# Fitting a helical minibinder to the loops of a nicotinamidase

This site on a Vibrionaceae nicotinamidase poses a mixed chemical problem. It is built mostly from loops, where prolines and other nonpolar side chains lie among acidic residues and exposed backbone. A binder has to cover the greasy parts without stranding polar groups that would otherwise bond to water.

The target sequence: MTVRVNYQTTAVIDVDPEKGFSELCPDELPVAGALDIVPELLKNHAKGRLKLVSRDLHPPKAAWDAETPANMLEPVGLPNVDVKWNRHCVLGTTGVELLDGLPPVLDYDFQVNKGMDPDAHPYGIFFHDVADTKTTGANEFLKCNKIDTVVVGGLALDFCVKKSVMQALDLGFKVIVNLAATRAVLPDTVDSVIAEMKEKGALFVKNADDIIVERFA

The starting binder, 65 residues long: GRAERLQRAVRREQAELERLVQAGRTDEAKRAARRFVGRIDDPDDAEKVKLKLDYFVLYQAVRAR

The binder lays its third helix across the site, with its first helix along one edge. Every structure here is predicted, and every outcome is computed from those models rather than measured. Each trial mutates the baseline, the best design so far, and is compared with it.

## Trial 1: Gln14 to Val and Tyr59 to Asn

Binder Gln14, in the first helix, rests on target Ala70 and hydrogen-bonds to its backbone. Binder Tyr59, in the third, covers target Pro30, Pro69 and Met72 and bonds to Asn86.

With Val and Asn in their places, computed binding goes down, and the baseline stays. The model cannot place this binder reliably, so there are no new contacts to read, and neither mutation can be singled out.

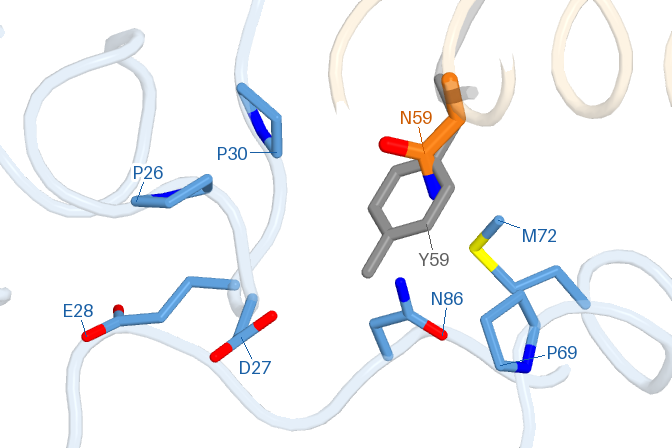
Binder Tyr59 to Asn, with the old side chain gray, the new one orange, and target residues including Pro30, Pro69, Met72 and Asn86 blue. Only one of the repeated predictions is pictured each time, with dashes for its possible hydrogen bonds; the text follows the consensus of the predictions, so the two can differ.

## Trial 2: Gln7 to Arg

Gln7, in the binder's first helix, only grazes target Glu74. The predicted effect of Arg is positive, and it joins the baseline.

Arg7 also makes only marginal contact with Glu74, while binder Lys52 gains a hydrogen bond to the backbone of target Met72. The benefit may be indirect, since the contacts at position 7 do not explain it.

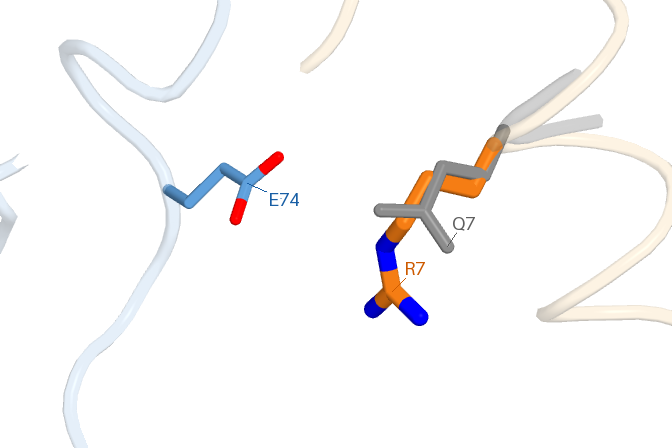
Binder Gln7 to Arg, beside target Glu74.

## Trial 3: Tyr59 to Gln

Binder Tyr59 now changes alone, swapping the ring that meets target Pro30, Pro69, Met72 and Asn86 for a flexible amide. The mutation is predicted to destabilize the complex severely and is dropped.

No dependable placement emerges. In this baseline, the binder may rely on nonpolar contact at position 59 to seat its third helix.

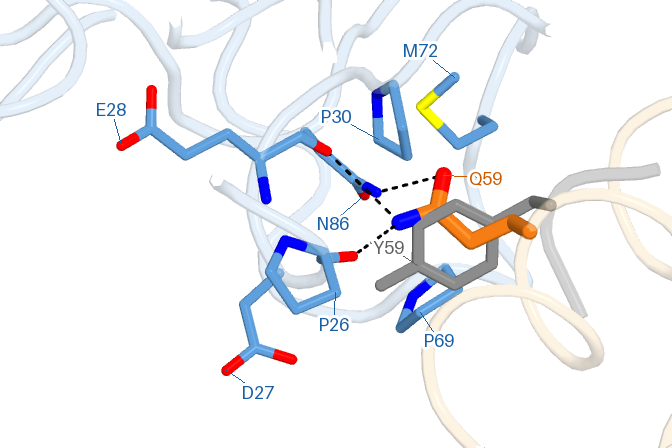
Binder Tyr59 to Gln, among target residues including Pro30, Pro69, Met72 and Asn86.

## Trial 4: Gly1 to Ser and Leu58 to Tyr

The binder's terminal Gly1 has no consistent partner, and its Leu58, in the third helix, leans on target Pro187. The pair comes out far ahead in the prediction, and both mutations are kept.

Ser1 remains free, whereas Tyr58 touches target Ala32, Val185 and Pro187 and hydrogen-bonds to the Ala32 backbone. Binder Leu51 and Tyr55 reach target Leu73, and Tyr55 trades target Leu29 for Trp85. A broad ring with a bonding hydroxyl plausibly suits these loops, though the trial does not separate the two mutations.

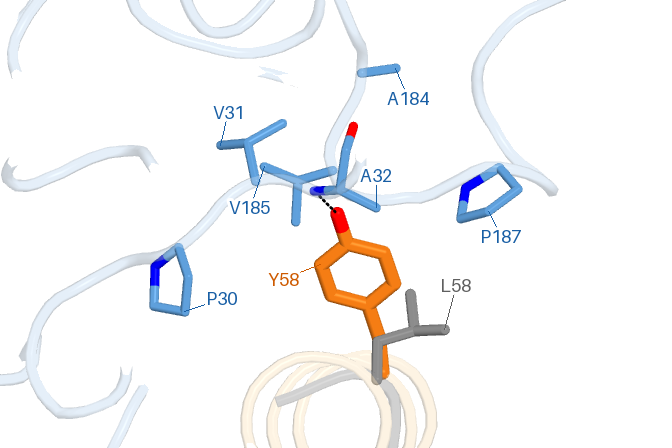
Binder Leu58 to Tyr, with target residues including Ala32, Val185 and Pro187.

## Trial 5: Tyr59 to Met

In this baseline, binder Tyr59 lies against target Pro30, Pro69 and Met72, bonding to Asn86 and the Pro26 backbone. With Met, computed binding goes up, and the mutation is carried forward.

Met59 gives up those hydrogen bonds but fits against target Pro30, Pro69 and Asn86. Binder Lys50 gains a salt bridge to target Asp188, binder Leu51 moves from target Leu73 to Leu186 and Thr189, and binder Tyr55 leaves target Leu73 and Trp85. A slimmer, flexible side chain may let the helix settle differently.

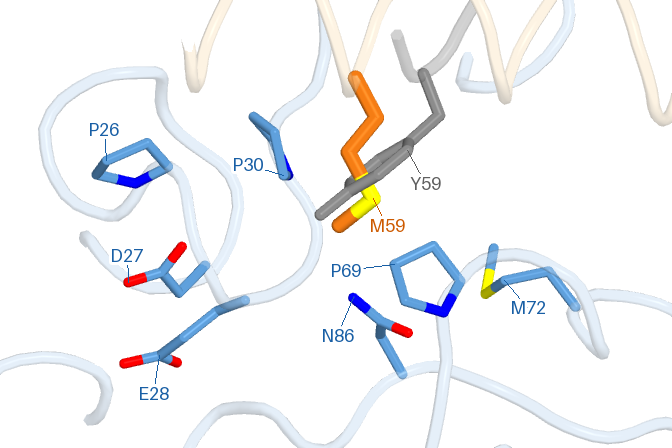
Binder Tyr59 to Met, with target residues including Pro26, Pro30, Pro69 and Asn86.

## Trial 6: Tyr55 to Met

Binder Tyr55, midway along the third helix, now sits against target Leu29, Met72 and Val185 and bonds to the Pro30 backbone. The predicted effect of Met is strongly negative, so Tyr stays.

Met55 finds nonpolar company in target Met72, Leu73, Trp85, Val185 and Leu186, but lacks the backbone bond. Binder Leu51, Tyr58 and Met59 lose contacts too, suggesting that the tyrosine helps position the whole helix.

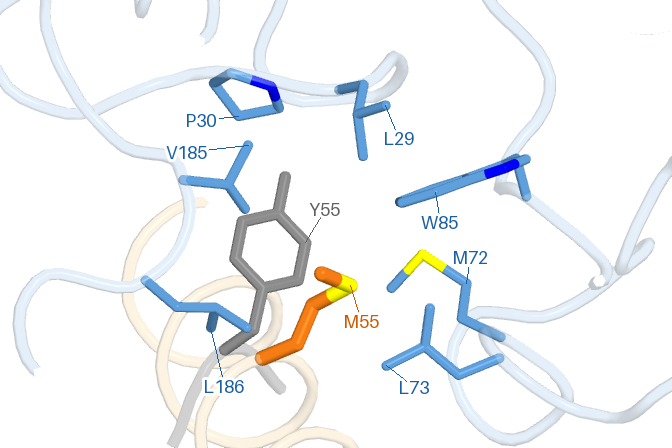
Binder Tyr55 to Met, with target residues including Leu29, Pro30, Met72 and Val185.

## Trial 7: Phe56 to Leu and Tyr58 to Asn

Binder Phe56 covers target Pro69 and Ala70. Binder Tyr58, as now modelled, contacts target Glu23, Pro30 and Ala32, bonding to Glu23 and the Ala32 backbone. Replacing both rings puts the design far behind in the prediction, and neither mutation is kept.

Leu56 touches target Pro69 and Met72, while Asn58 scarcely reaches target Val185, Leu186 and Pro187. The salt bridge from binder Lys50 to target Asp188 also disappears. The smaller side chains probably let the helix shift, but their shares of the loss are unknown.

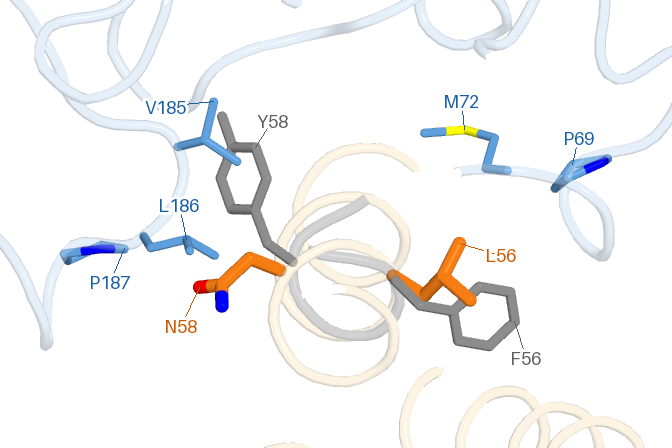
Binder Phe56 to Leu and Tyr58 to Asn, with the old binder overlaid on the new pose, near target Pro69, Met72, Val185, Leu186 and Pro187.

## Trial 8: Arg34 to Leu

Arg34, in the binder's second helix, just brushes target Asp188. Leu leaves computed binding essentially unchanged, and the baseline keeps Arg.

Leu34 has no lasting contact with the target, so the glancing approach of opposite charges probably contributes little.

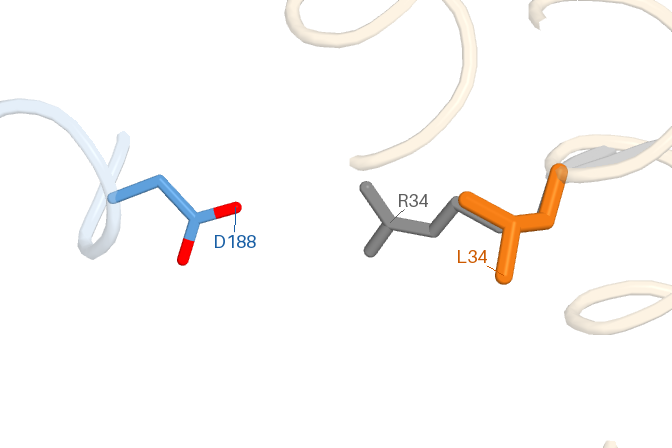
Binder Arg34 to Leu, with target Asp188.

## Trial 9: Leu51 to Glu

Binder Leu51, in the third helix, rests on target Leu186 and Thr189. The Glu variant comes out about level in the prediction and is not adopted.

Glu51 still touches Leu186. Its methylene groups may supply that contact while the carboxylate stays in water.

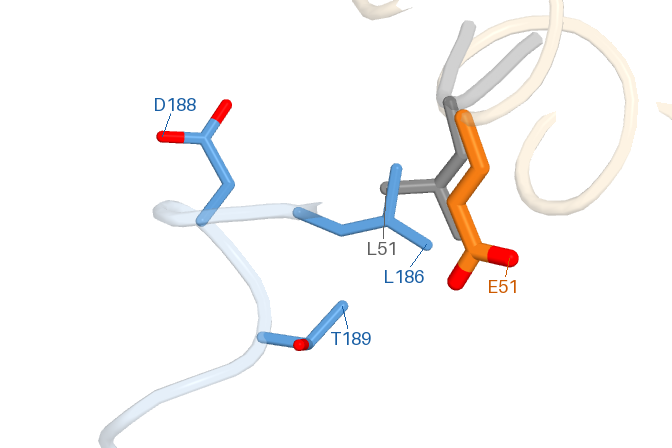
Binder Leu51 to Glu, near target Leu186, Asp188 and Thr189.

## Trial 10: Lys52 to His and Val62 to Leu

Binder Lys52 bonds to the backbone of target Ala70 and Met72 and forms a salt bridge with Glu74. Farther along the third helix, binder Val62 meets target Glu23 and Pro26. Computed binding goes down sharply with the two mutations, and both are discarded.

His52 retains only the Met72 bond. Leu62 adds target Pro30, but binder Met59 loses target Asn86 and binder Arg63 loses target Pro26. Histidine's shorter reach, leucine's extra bulk, or both could be responsible.

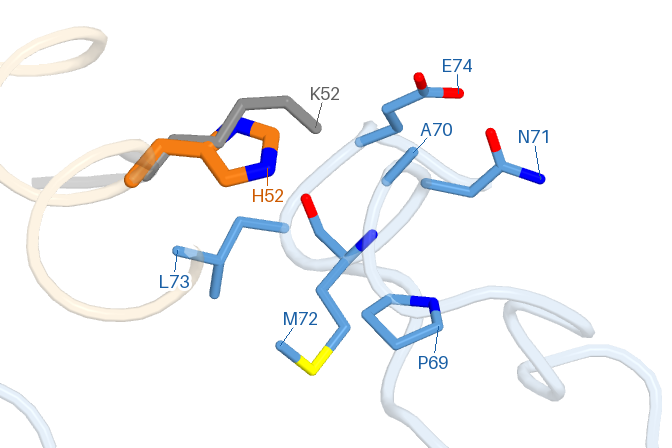
Binder Lys52 to His, beside the target stretch from Pro69 to Glu74.

## Trial 11: Met59 to Gln

Binder Met59 touches target Pro30, Pro69 and Asn86 without hydrogen bonding. Gln is predicted to stabilize the complex and enters the baseline.

Gln59 stays against Pro30 while bonding to target Asn86 and the backbone of Pro26 and Glu28. Binder Arg11 also gains a bond to the target Ala70 backbone. This design differs from the poorly placed one of trial 3 only by Ser1 and Tyr58. A reasonable inference is that Tyr58 holds the helix where the amide can find its partners.

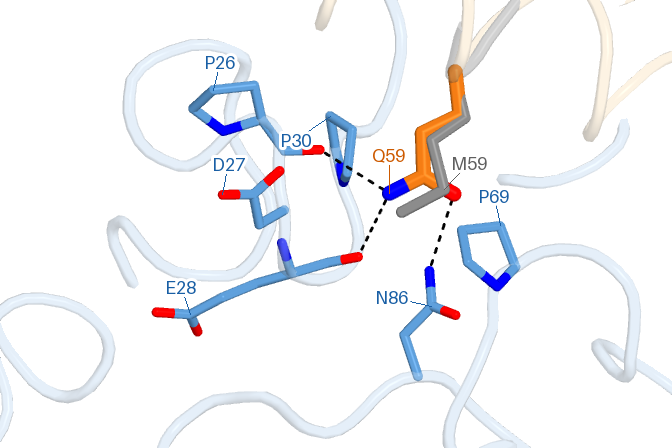
Binder Met59 to Gln, with target residues including Pro26, Glu28, Pro30 and Asn86.

## Trial 12: Arg7 to Glu

Binder Arg7 now forms a salt bridge with target Glu74, and this mutation reverses its charge. The predicted effect is roughly neutral, and Arg remains.

Glu7 lies near the like-charged Glu74 at no evident cost. Water may screen charges at this edge, which cautions against reading trial 2 as simple attraction.

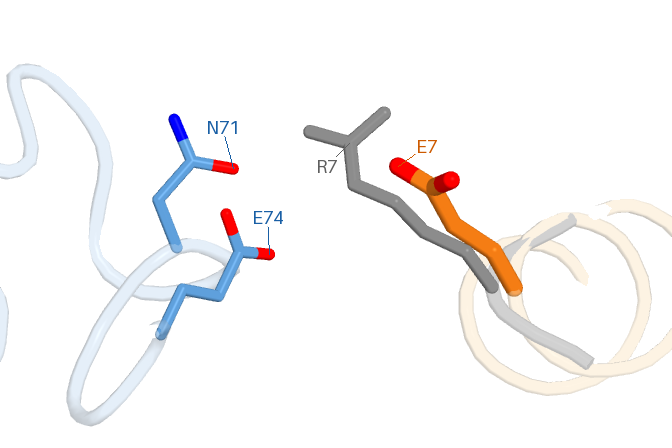
Binder Arg7 to Glu, near target Asn71 and Glu74.

## Trial 13: Gln14 to Phe and Lys52 to Phe

Binder Gln14 and Lys52 both bond to the target Ala70 backbone, and Lys52 also engages the target's Met72 backbone and Glu74. The double mutation is predicted to destabilize the complex greatly, so the baseline stands.

Phe14 lies on Ala70, and Phe52 on target Ala70, Met72 and Leu73, but neither replaces the hydrogen bonds. Binder Arg11 loses its bond to Ala70, and binder Phe56 its contact there. Covering backbone groups without offering them partners is a likely cost, although it cannot be assigned to either ring alone.

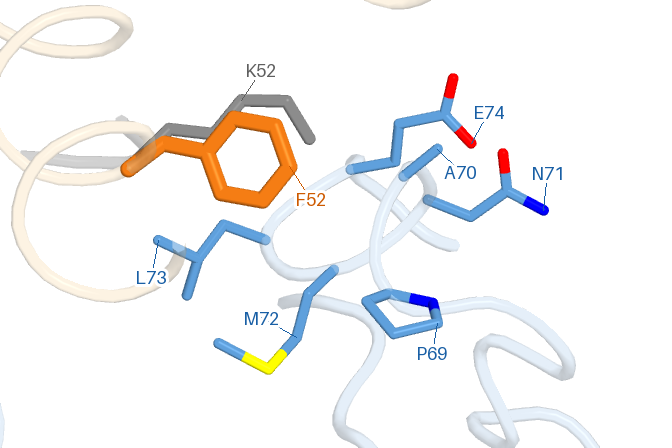
Binder Lys52 to Phe, with target residues including Ala70, Met72, Leu73 and Glu74.

## Trial 14: Lys52 to Gln

Here binder Lys52 changes alone, starting from the same backbone bonds and salt bridge to target Glu74. Computed binding holds about steady, and Lys is retained.

Gln52 preserves the bonds to target Ala70 and Met72, though the salt bridge goes, as does the bond from binder Arg11 to Ala70. Together with trials 10 and 13, this suggests that backbone hydrogen bonding matters more here than charge.

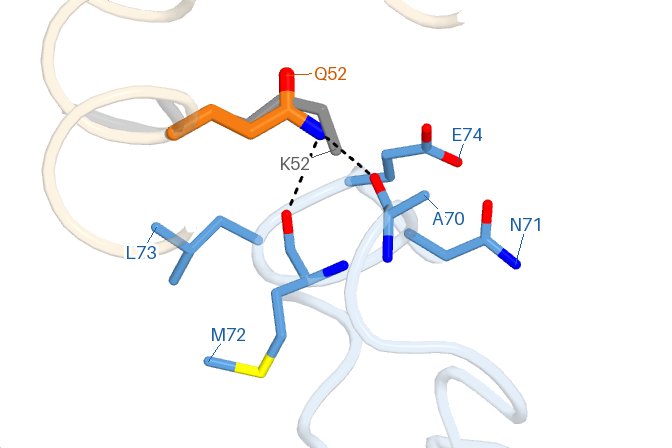
Binder Lys52 to Gln, beside the target stretch from Ala70 to Glu74.

## Trial 15: Arg34 to Glu

Binder Arg34 has no persistent target contact in this baseline. Reversing its charge makes little difference to predicted binding, and the mutation is set aside.

Glu34 is equally unengaged, as expected outside the interface. The bond from binder Arg11 to target Ala70 vanishes again, so it seems dispensable.

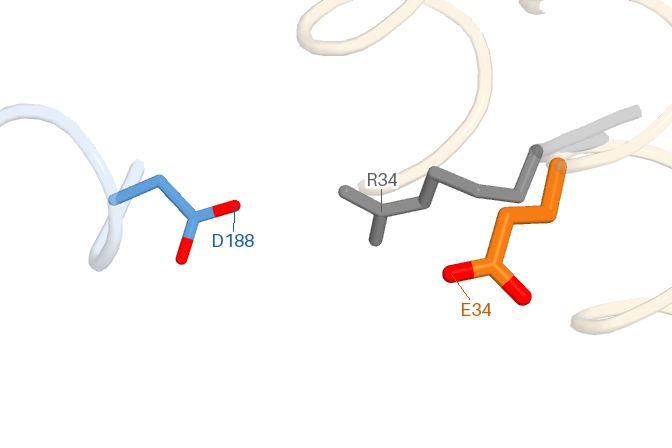
Binder Arg34 to Glu, with target Asp188.

## Trial 16: Tyr58 to Met

Binder Tyr58 spreads over target Glu23, Pro30, Val31 and Ala32, bonding to Glu23 and the Ala32 backbone. Met comes out behind in the prediction, and Tyr stays.

Met58 merely skims Pro30 and Ala32, and binder Arg11 loses its bond to target Ala70. This single mutation supports the idea that the position benefits from tyrosine's ring, its hydroxyl, or both.

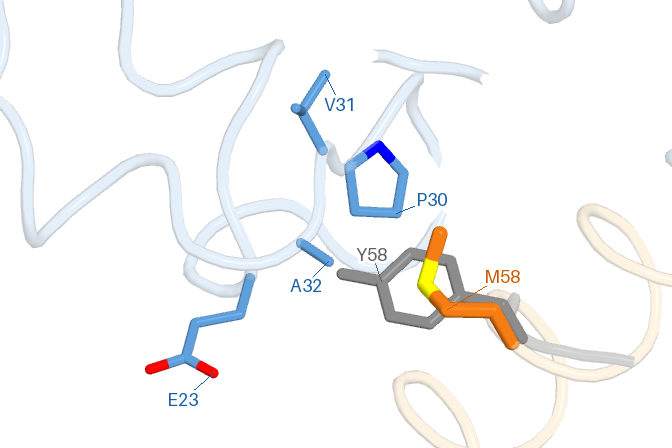
Binder Tyr58 to Met, with target Glu23, Pro30, Val31 and Ala32.

## The resulting design and what the target favors

The best design comes from trial 11 and is far ahead of the start in the prediction, with a confidently modelled interface. It carries Gly1 to Ser, Gln7 to Arg, Leu58 to Tyr and Tyr59 to Gln.

Its sequence: SRAERLRRAVRREQAELERLVQAGRTDEAKRAARRFVGRIDDPDDAEKVKLKLDYFVYQQAVRAR

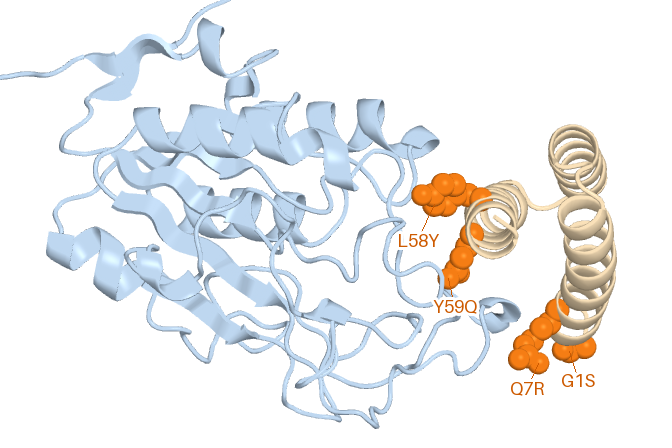
The whole final complex, with the target pale blue, the binder pale orange, and side chains that differ from the start as orange spheres.

The predictions favor a third helix whose side chains combine packing with hydrogen bonds to the target's backbone. Tyrosine is preferred at binder positions 55 and 58, where it bonds to target Pro30 and Ala32, respectively. With those in place, Gln suits binder position 59 better than Met or Tyr. Binder position 52 appears to need a long hydrogen-bond donor, Lys or Gln, for target Ala70 and Met72. Binder Gln14, Phe56 and Val62 are sensible to retain, though they change only in paired mutations.

The predictions tolerate changes of charge at binder positions 7, 34 and 51. They disfavor replacing either tyrosine with Met, putting nonpolar rings at both 14 and 52, and introducing a small polar residue at 59 while position 58 is still Leu.